The binder covers one face of the DUF2835 family protein from Gammaproteobacteria bacterium, where strand residues lie near helices that carry both greasy and positively charged side chains. The sequence used may be a single domain of that protein.

Target sequence: MRRYFFRLSITAPRLLAYYRGQASVVSAMSTSGQRVQFAADKLRMHARHDGVHGRFELQASDQGRFLALNRIGD

The strand part of this surface includes the target's Gln34, Arg35, Val36 and Gln37. The helical part includes the target's Ala12, Pro13, Leu15, Leu16, Tyr19, Arg20, Asp41 and Arg44, with loop residues such as Arg48, His49 and Gly64 close by. The binder was an 87-residue minibinder with a short strand near its start and three helices after it.

Starting binder sequence: MSKKKYVTLDENTDEENKKYNKKKEAKLAFQLIKIFASGGASPEILDVIEEITHSELYEYFSKEQRKKIKKIIKKLKKKLKEEKEEQ

This is the structural model for those sequences.
């Protein structure tokens, strides 16, 4: 299992704009210096009136499959 | 250590599941429209919601969802017009 840590600050209009296009991919810079890309639908459970904000932990399998996205703080 | 600069996570998506994926995307977009529209009138939010109503995704909303989205658009336009007139 691999873990990636990053901050997100995505405004509400910007988050919704992912759904107007064909592919909805979020890109975030991890603390390890890697740019992590995942489907924007993974953000829905963290969405609030002002969008998605905070520090996040992304868990992936060693084969690169998405496992979980957890909000771990501000 | 051979770290990639980009890590792209895969989802298992079959071509047969494209129709189901569009219905799932429509459900998610509808939930977000409700959340964000409740946060206040914003020209940027209104613009994106209207773009979604002209997209392929709109055909996957239910009749009830499309009706609610139209009501939300009317409400946001009215609110923005009132704010403009009060200035």
């Amino acid at each position: 299992m691999r873990r990636y840590f990053f901050r997100l600050s995505i405004t509400a209009p910007r988050l919704l704009a992912y759904y107007r296009g064909q592919a909805s991919v979020v890109s975030a810079m991890s603390t390890s210096g890697q740019r992590v890309q995942f489907a924007a639908d993974k953000l829905r459970m963290h969405a609030r009136h002002d969008g998605v904000h905070g520090r996040f932990e992304l868990q992936a399998s060693d084969q690169g499959r998405f496992l979980a996205l957890n909000r771990i703080g501000d | 250590m051979s770290k990639k600069k980009y890590v792209t996570l895969d989802e298992n998506t079959d071509e047969e599941n494209k129709k189901y994926n569009k219905k799932k995307e429509a459900k998610l977009a509808f939930q977000l429209i409700k959340i964000f529209a409740s946060g206040g009138a914003s020209p940027e939010i209104l613009d994106v919601i209207e773009e979604i109503t002209h997209s392929e995704l709109y055909e996957y909303f239910s009749k009830e969802q499309r009706k609610k989205i139209k009501k939300i658009i009317k409400k946001l336009k009215k609110k923005l017009k009132e704010e403009k007139e009060e200035q």

Every structure here, and every change in binding, was computed by a model that scores predicted interfaces; nothing was measured. The starting design had no reliably predicted placement on the target, so its contacts could not be described.

## Mutant 1: V48A

The swap was V48A, in the binder's second helix. Put simply, V48A was predicted to make this binder stick to the target more tightly, and it became the parent sequence. No trustworthy contacts existed for Val48. In the new model, the binder's Ala48 rested against the target's Pro13 and Leu16. A likely reason is size: the smaller alanine may fit more easily beside these two nonpolar residues.

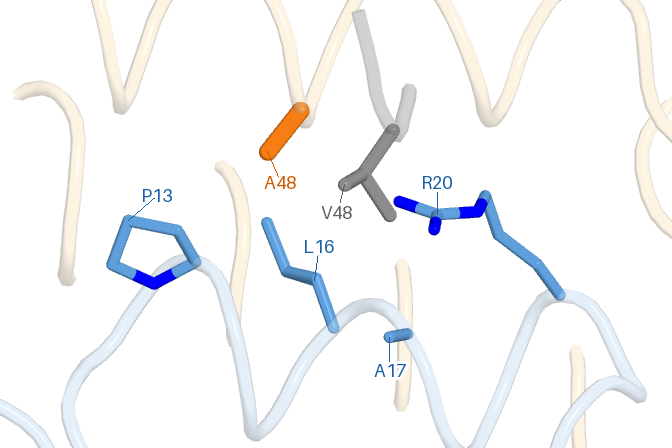
V48A in close-up, with the old side chain gray, the new one orange, and the target's Pro13, Leu16, Ala17 and Arg20 blue. In every panel, a dashed line is a polar contact in that particular model; a bond that most other predictions lack is treated as absent in the text.

## Mutant 2: E51F

The swap was E51F, one helical turn after position 48. The E51F variant's predicted binding to the target underperformed the parent sequence, so the parent was kept. The binder's Glu51 had lain against the target's Arg20. With Phe51 the model no longer settled on a dependable placement, and that contact could not be confirmed. Possibly a bulky, nonpolar ring suits the neighborhood of a charged arginine less well than a polar side chain does.

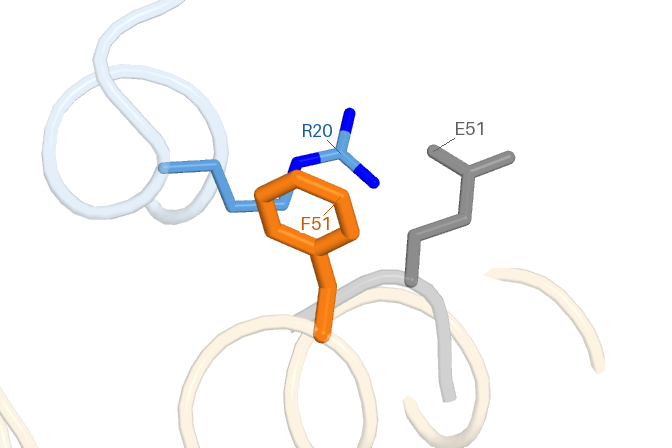
E51F in close-up, with the target's Arg20.

## Mutant 3: T8E and A48M

Two swaps were made together: T8E in the binder's strand and A48M in its second helix. Relative to the parent sequence, the pair was predicted to make the interaction with the target much weaker, and neither was carried forward. The binder's Thr8 had hydrogen-bonded to the target's Gln37, while Ala48 had touched Pro13 and Leu16. Neither contact survived in a reliable model. Methionine is much larger than alanine and may have crowded its site, but glutamate also brought a charge to the strand, and this mutant cannot separate the two effects.

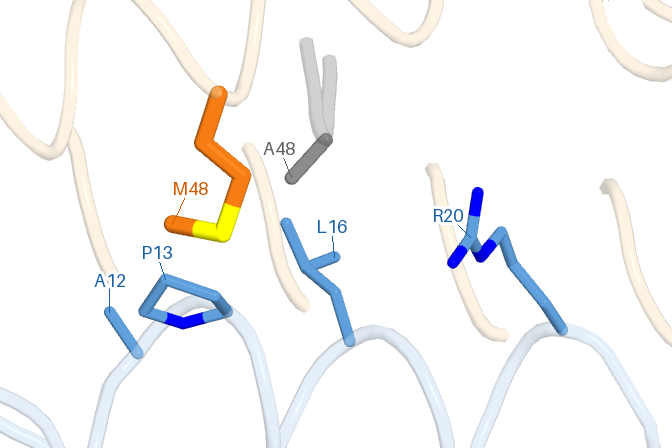
The A48M swap in close-up, with the target's Ala12, Pro13, Leu16 and Arg20.

## Mutant 4: K4H

The swap was K4H, in the loop before the binder's strand. Put simply, K4H was predicted to make this binder stick to the target about as well as before, and the parent sequence stayed in place. The binder's Lys4 had made only marginal contact with the target's Gln34, and His4 did the same. With so little contact at this position, there was probably little for the swap to change.

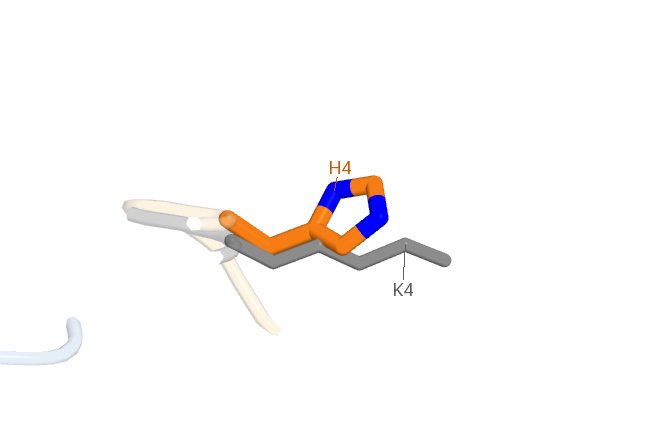
K4H in close-up, with no target residue near enough to be drawn.

## Mutant 5: L32I and L57S

This mutant combined L32I in the binder's first helix with L57S in its third. The double variant's predicted binding to the target underperformed the parent sequence, and both swaps were dropped. The binder's Leu32 had sat against the target's Leu15 and Tyr19, and Leu57 had also touched Tyr19. No dependable placement remained after the swaps. Serine is smaller and more polar than leucine, so it may have been a poorer neighbor for the tyrosine ring, though the share owed to each swap is unknown.

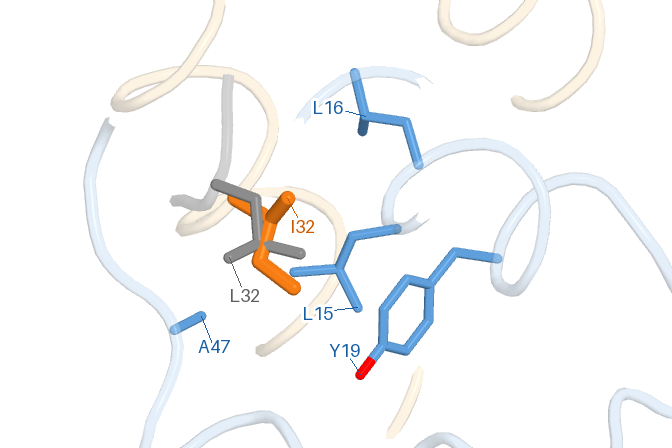
The L32I swap in close-up, with the target's Leu15, Leu16, Tyr19 and Ala47.

## Mutant 6: K5V and N17Y

Here K5V, just before the strand, was paired with N17Y, in the loop leading to the first helix. Relative to the parent sequence, the pair was predicted to make the interaction with the target weaker, and the parent was retained. The binder's Lys5 had used its backbone, not its side chain, to hydrogen-bond with the backbone of the target's Arg35. Asn17 had made no lasting contact. The variant had no reliable placement, and the earlier contacts do not explain why.

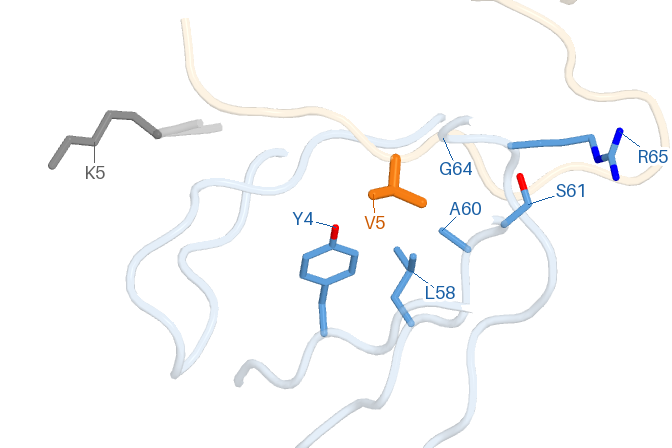
K5V laid onto the earlier design's pose, with the target's Tyr4, Leu58, Ala60, Ser61, Gly64 and Arg65.

## Mutant 7: L28N

The swap was L28N, in the binder's first helix. Put simply, L28N was predicted to make this binder stick to the target more tightly, and the variant became the new parent sequence. The binder's Leu28 had already lain against the target's Tyr19 and Arg44. Asn28 kept both contacts and added a hydrogen bond to Arg44. The likely gain is polarity: asparagine can hydrogen-bond through its side chain, which leucine cannot.

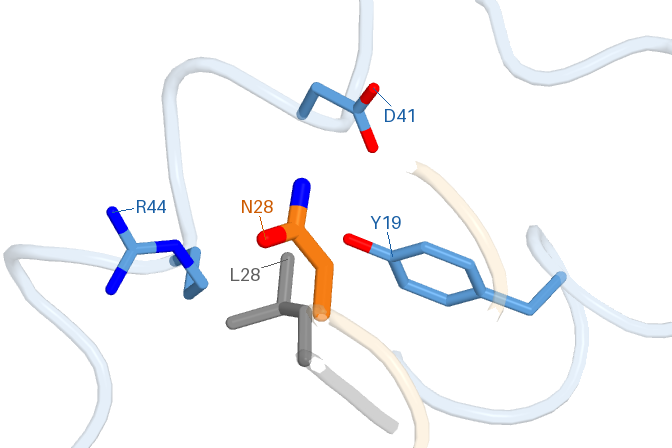
L28N in close-up, with the target's Tyr19, Asp41 and Arg44.

## Mutant 8: T8G

The swap was T8G, back in the binder's strand. The T8G variant's predicted binding to the target paralleled that of the parent sequence, which was kept. The hydrogen bond from the binder's Thr8 to the target's Gln37 disappeared, and Gly8 instead formed a backbone-to-backbone hydrogen bond with the target's Gly64. Nearby, the binder's Leu9 gained contact with Gln37 but lost Ala60, and Lys5 lost its backbone bond with Arg35. These gains and losses may roughly have offset one another.

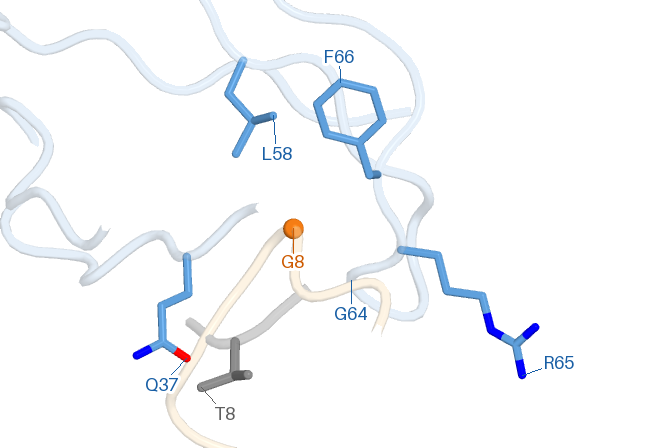
T8G, with the old binder laid onto the new pose and the target's Gln37, Leu58, Gly64, Arg65 and Phe66.

## Mutant 9: T8S

The swap was T8S, at the same strand position. Relative to the parent sequence, T8S was predicted to make the interaction with the target neither clearly stronger nor clearly weaker, and the parent stayed. Serine keeps threonine's hydroxyl group, yet the hydrogen bond to the target's Gln37 was not retained; only faint contact with Gln37 and Gly64 remained. Together with T8G, this suggests that the Thr8 side chain's bond adds little to the predicted binding.

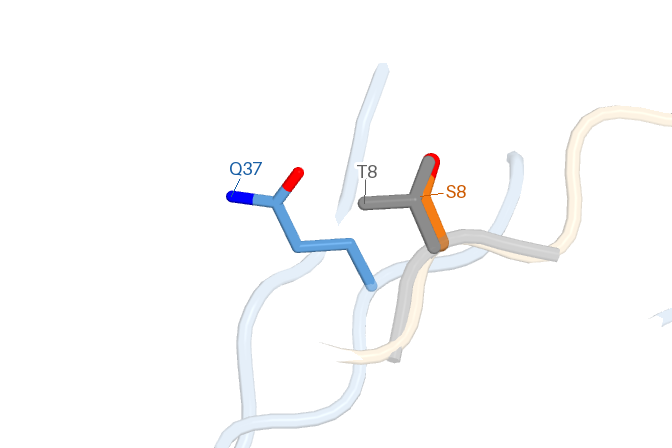
T8S in close-up, with the target's Gln37.

## Mutant 10: L9K and E51D

Two swaps were combined: L9K in the binder's strand and E51D in its second helix. Put simply, the pair was predicted to make this binder stick to the target about as well as before, and neither swap was adopted. The binder's Leu9 had touched the target's Leu58, Ala60, Gly64 and Phe66 and shared a backbone hydrogen bond with Gln37. Lys9 held none of these contacts, and the binder's Tyr6 and Val7 also lost contacts with the target's strands. Asp51 stayed against the target's Arg20 and formed a salt bridge with it. That attraction between opposite charges may have offset some of the loss, but the pairing leaves this unproven.

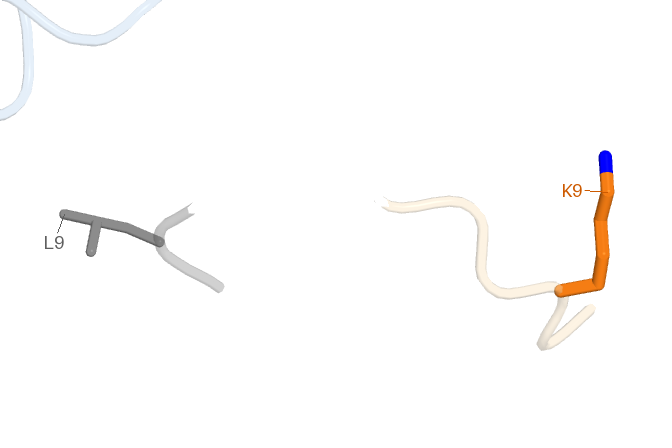
The L9K swap, with the old binder laid onto the new pose and no target residue near enough to be drawn.

## Mutant 11: M1S and E25Q

This mutant joined M1S, at the binder's first residue, with E25Q in its first helix. The double variant's predicted binding to the target outperformed the parent sequence, and both swaps were carried forward. Residue 1 made no lasting contact with the target before or after. The binder's Glu25 had lain against the target's Tyr19, and Gln25 did too. The contacts therefore do not explain the gain, nor show which swap produced it.

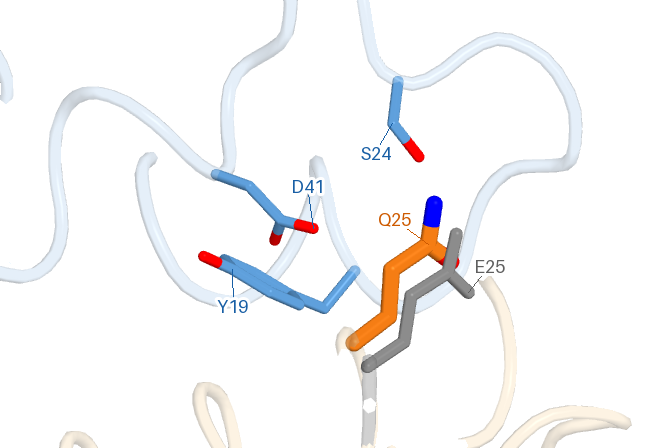
The E25Q swap in close-up, with the target's Tyr19, Ser24 and Asp41.

## Mutant 12: F36R

The swap was F36R, in the binder's first helix. Relative to the parent sequence, F36R was predicted to make the interaction with the target much weaker, and it was rejected. The binder's Phe36 had touched the target's Ala12, Leu15, Leu16, Ala47, Arg48, His49 and Gly51. Arg36 kept only Ala12 and His49, adding a hydrogen bond to the backbone of His49. A few neighboring residues found new contacts, but the binder's Gln31 lost its hold on the target's Arg44. A charged side chain probably could not replace a large nonpolar ring beside so many nonpolar neighbors.

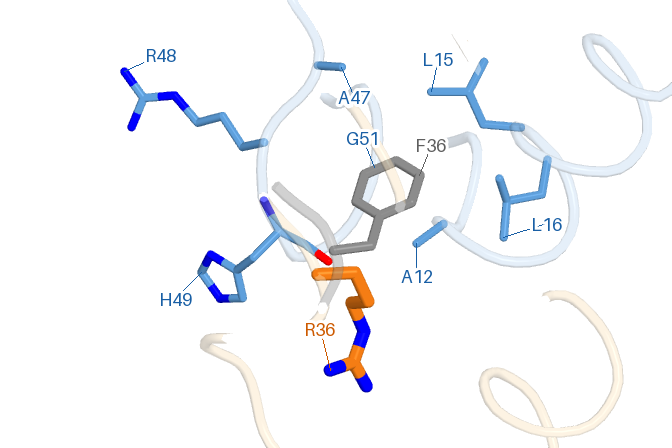
F36R in close-up, with the target's Ala12, Leu15, Leu16, Ala47, Arg48, His49 and Gly51.

## Mutant 13: A29E

The swap was A29E, also in the binder's first helix. Put simply, A29E was predicted to make this binder stick to the target far less tightly, so the parent sequence remained. The binder's Ala29 had rested against the target's Tyr19. With Glu29, no dependable placement was found. The larger, charged side chain probably did not suit a spot that had held a small nonpolar one.

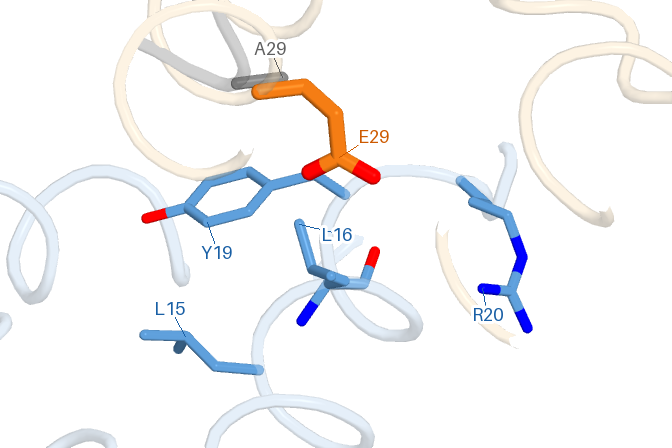
A29E in close-up, with the target's Leu15, Leu16, Tyr19 and Arg20.

## Mutant 14: E51Q

The swap was E51Q, in the binder's second helix. The E51Q variant's predicted binding to the target paralleled that of the parent sequence, which was kept. Gln51 lay against the target's Arg20, just as Glu51 had. Glutamine is similar in size but uncharged, so a negative charge does not appear essential here.

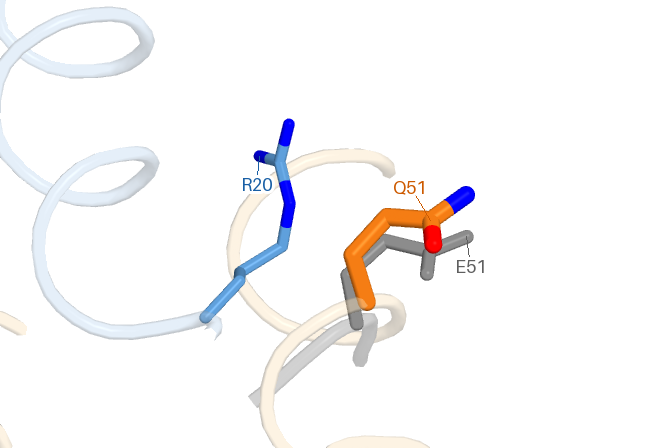
E51Q in close-up, with the target's Arg20.

## Mutant 15: I35L and L57I

Two swaps were made together: I35L in the binder's first helix and L57I in its third. Relative to the parent sequence, the pair was predicted to make the interaction with the target stronger, and both swaps entered the new parent. The binder's Ile35 had touched only the target's Arg48, whereas Leu35 reached Ala47, Arg48 and His49. At position 57, contact with the target's Tyr19 became slight. The binder's Phe36 also lost Arg48, and Ile52 lost Arg20. The broader contact at Leu35 may account for the gain, but the swaps were not tested apart.

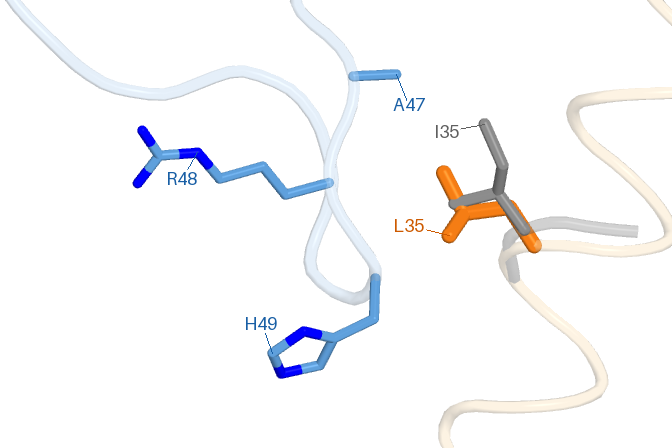
The I35L swap in close-up, with the target's Ala47, Arg48 and His49.

## Mutant 16: N28W and Q31E

This mutant paired N28W with Q31E, both in the binder's first helix. Put simply, the pair was predicted to make this binder stick to the target less tightly, and neither swap was kept. In the parent model, the binder's Asn28 touched the target's Tyr19 and Arg44 and hydrogen-bonded to Asp41. Trp28 touched all three residues but lost that bond. Glu31 lost the contact and hydrogen bond that Gln31 had made with Arg44, despite its opposite charge. New contacts elsewhere, including a salt bridge from the binder's Lys24 to Asp41, did not make up the difference. The lost polar contacts may explain the drop, though not which swap mattered more.

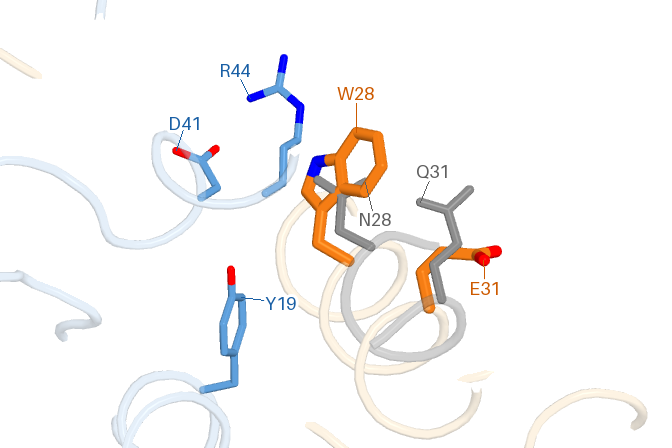
N28W and Q31E in close-up, with the target's Tyr19, Asp41 and Arg44.

## The best design

The best design overall was the parent sequence left by mutant 15. It carried M1S, E25Q, L28N, I35L, V48A and L57I, and was predicted to bind far better than the starting design, through a confidently modelled interface.

Final binder sequence: SSKKKYVTLDENTDEENKKYNKKKQAKNAFQLIKLFASGGASPEILDAIEEITHSEIYEYFSKEQRKKIKKIIKKLKKKLKEEKEEQ

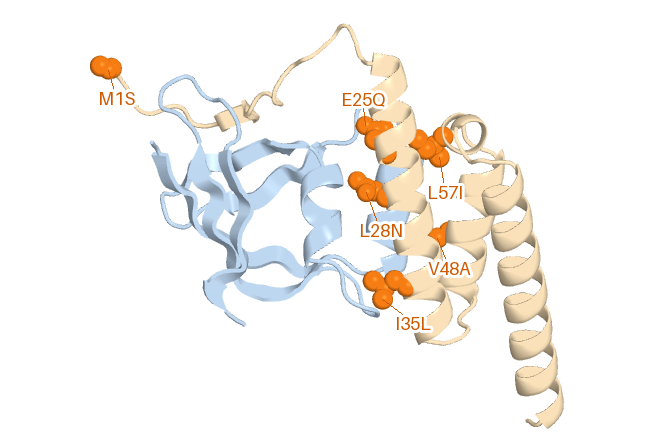
The whole final complex, with the target pale blue, the binder pale orange, and the side chains that differ from the start as orange spheres.

## What this target wants from a binder

The predictions favored a strand and two helices working together. Binder residues 5, 7 and 9 paired through their backbones with the target's Arg35 and Gln37. Position 8 tolerated threonine, serine or glycine; glutamate was tried only beside A48M, in a mutant that fared far worse. Leu9 offered nonpolar contact, yet its swap to lysine was tolerated alongside E51D, so its importance remains open.

In the first helix, the predictions favored a large aromatic at position 36, a small nonpolar residue at 29, and asparagine at 28, close to the target's Tyr19, Asp41 and Arg44. Leucine at 35 and glutamine at 31 looked suitable, but the evidence came from paired swaps. In the second helix, alanine suited position 48 beside the target's Pro13 and Leu16, and a polar residue suited 51 beside Arg20.

The clearest things to avoid were a charge at 29 or 36 and an aromatic at 51. Bulk at 48 also looked risky, though methionine there was tested only together with T8E.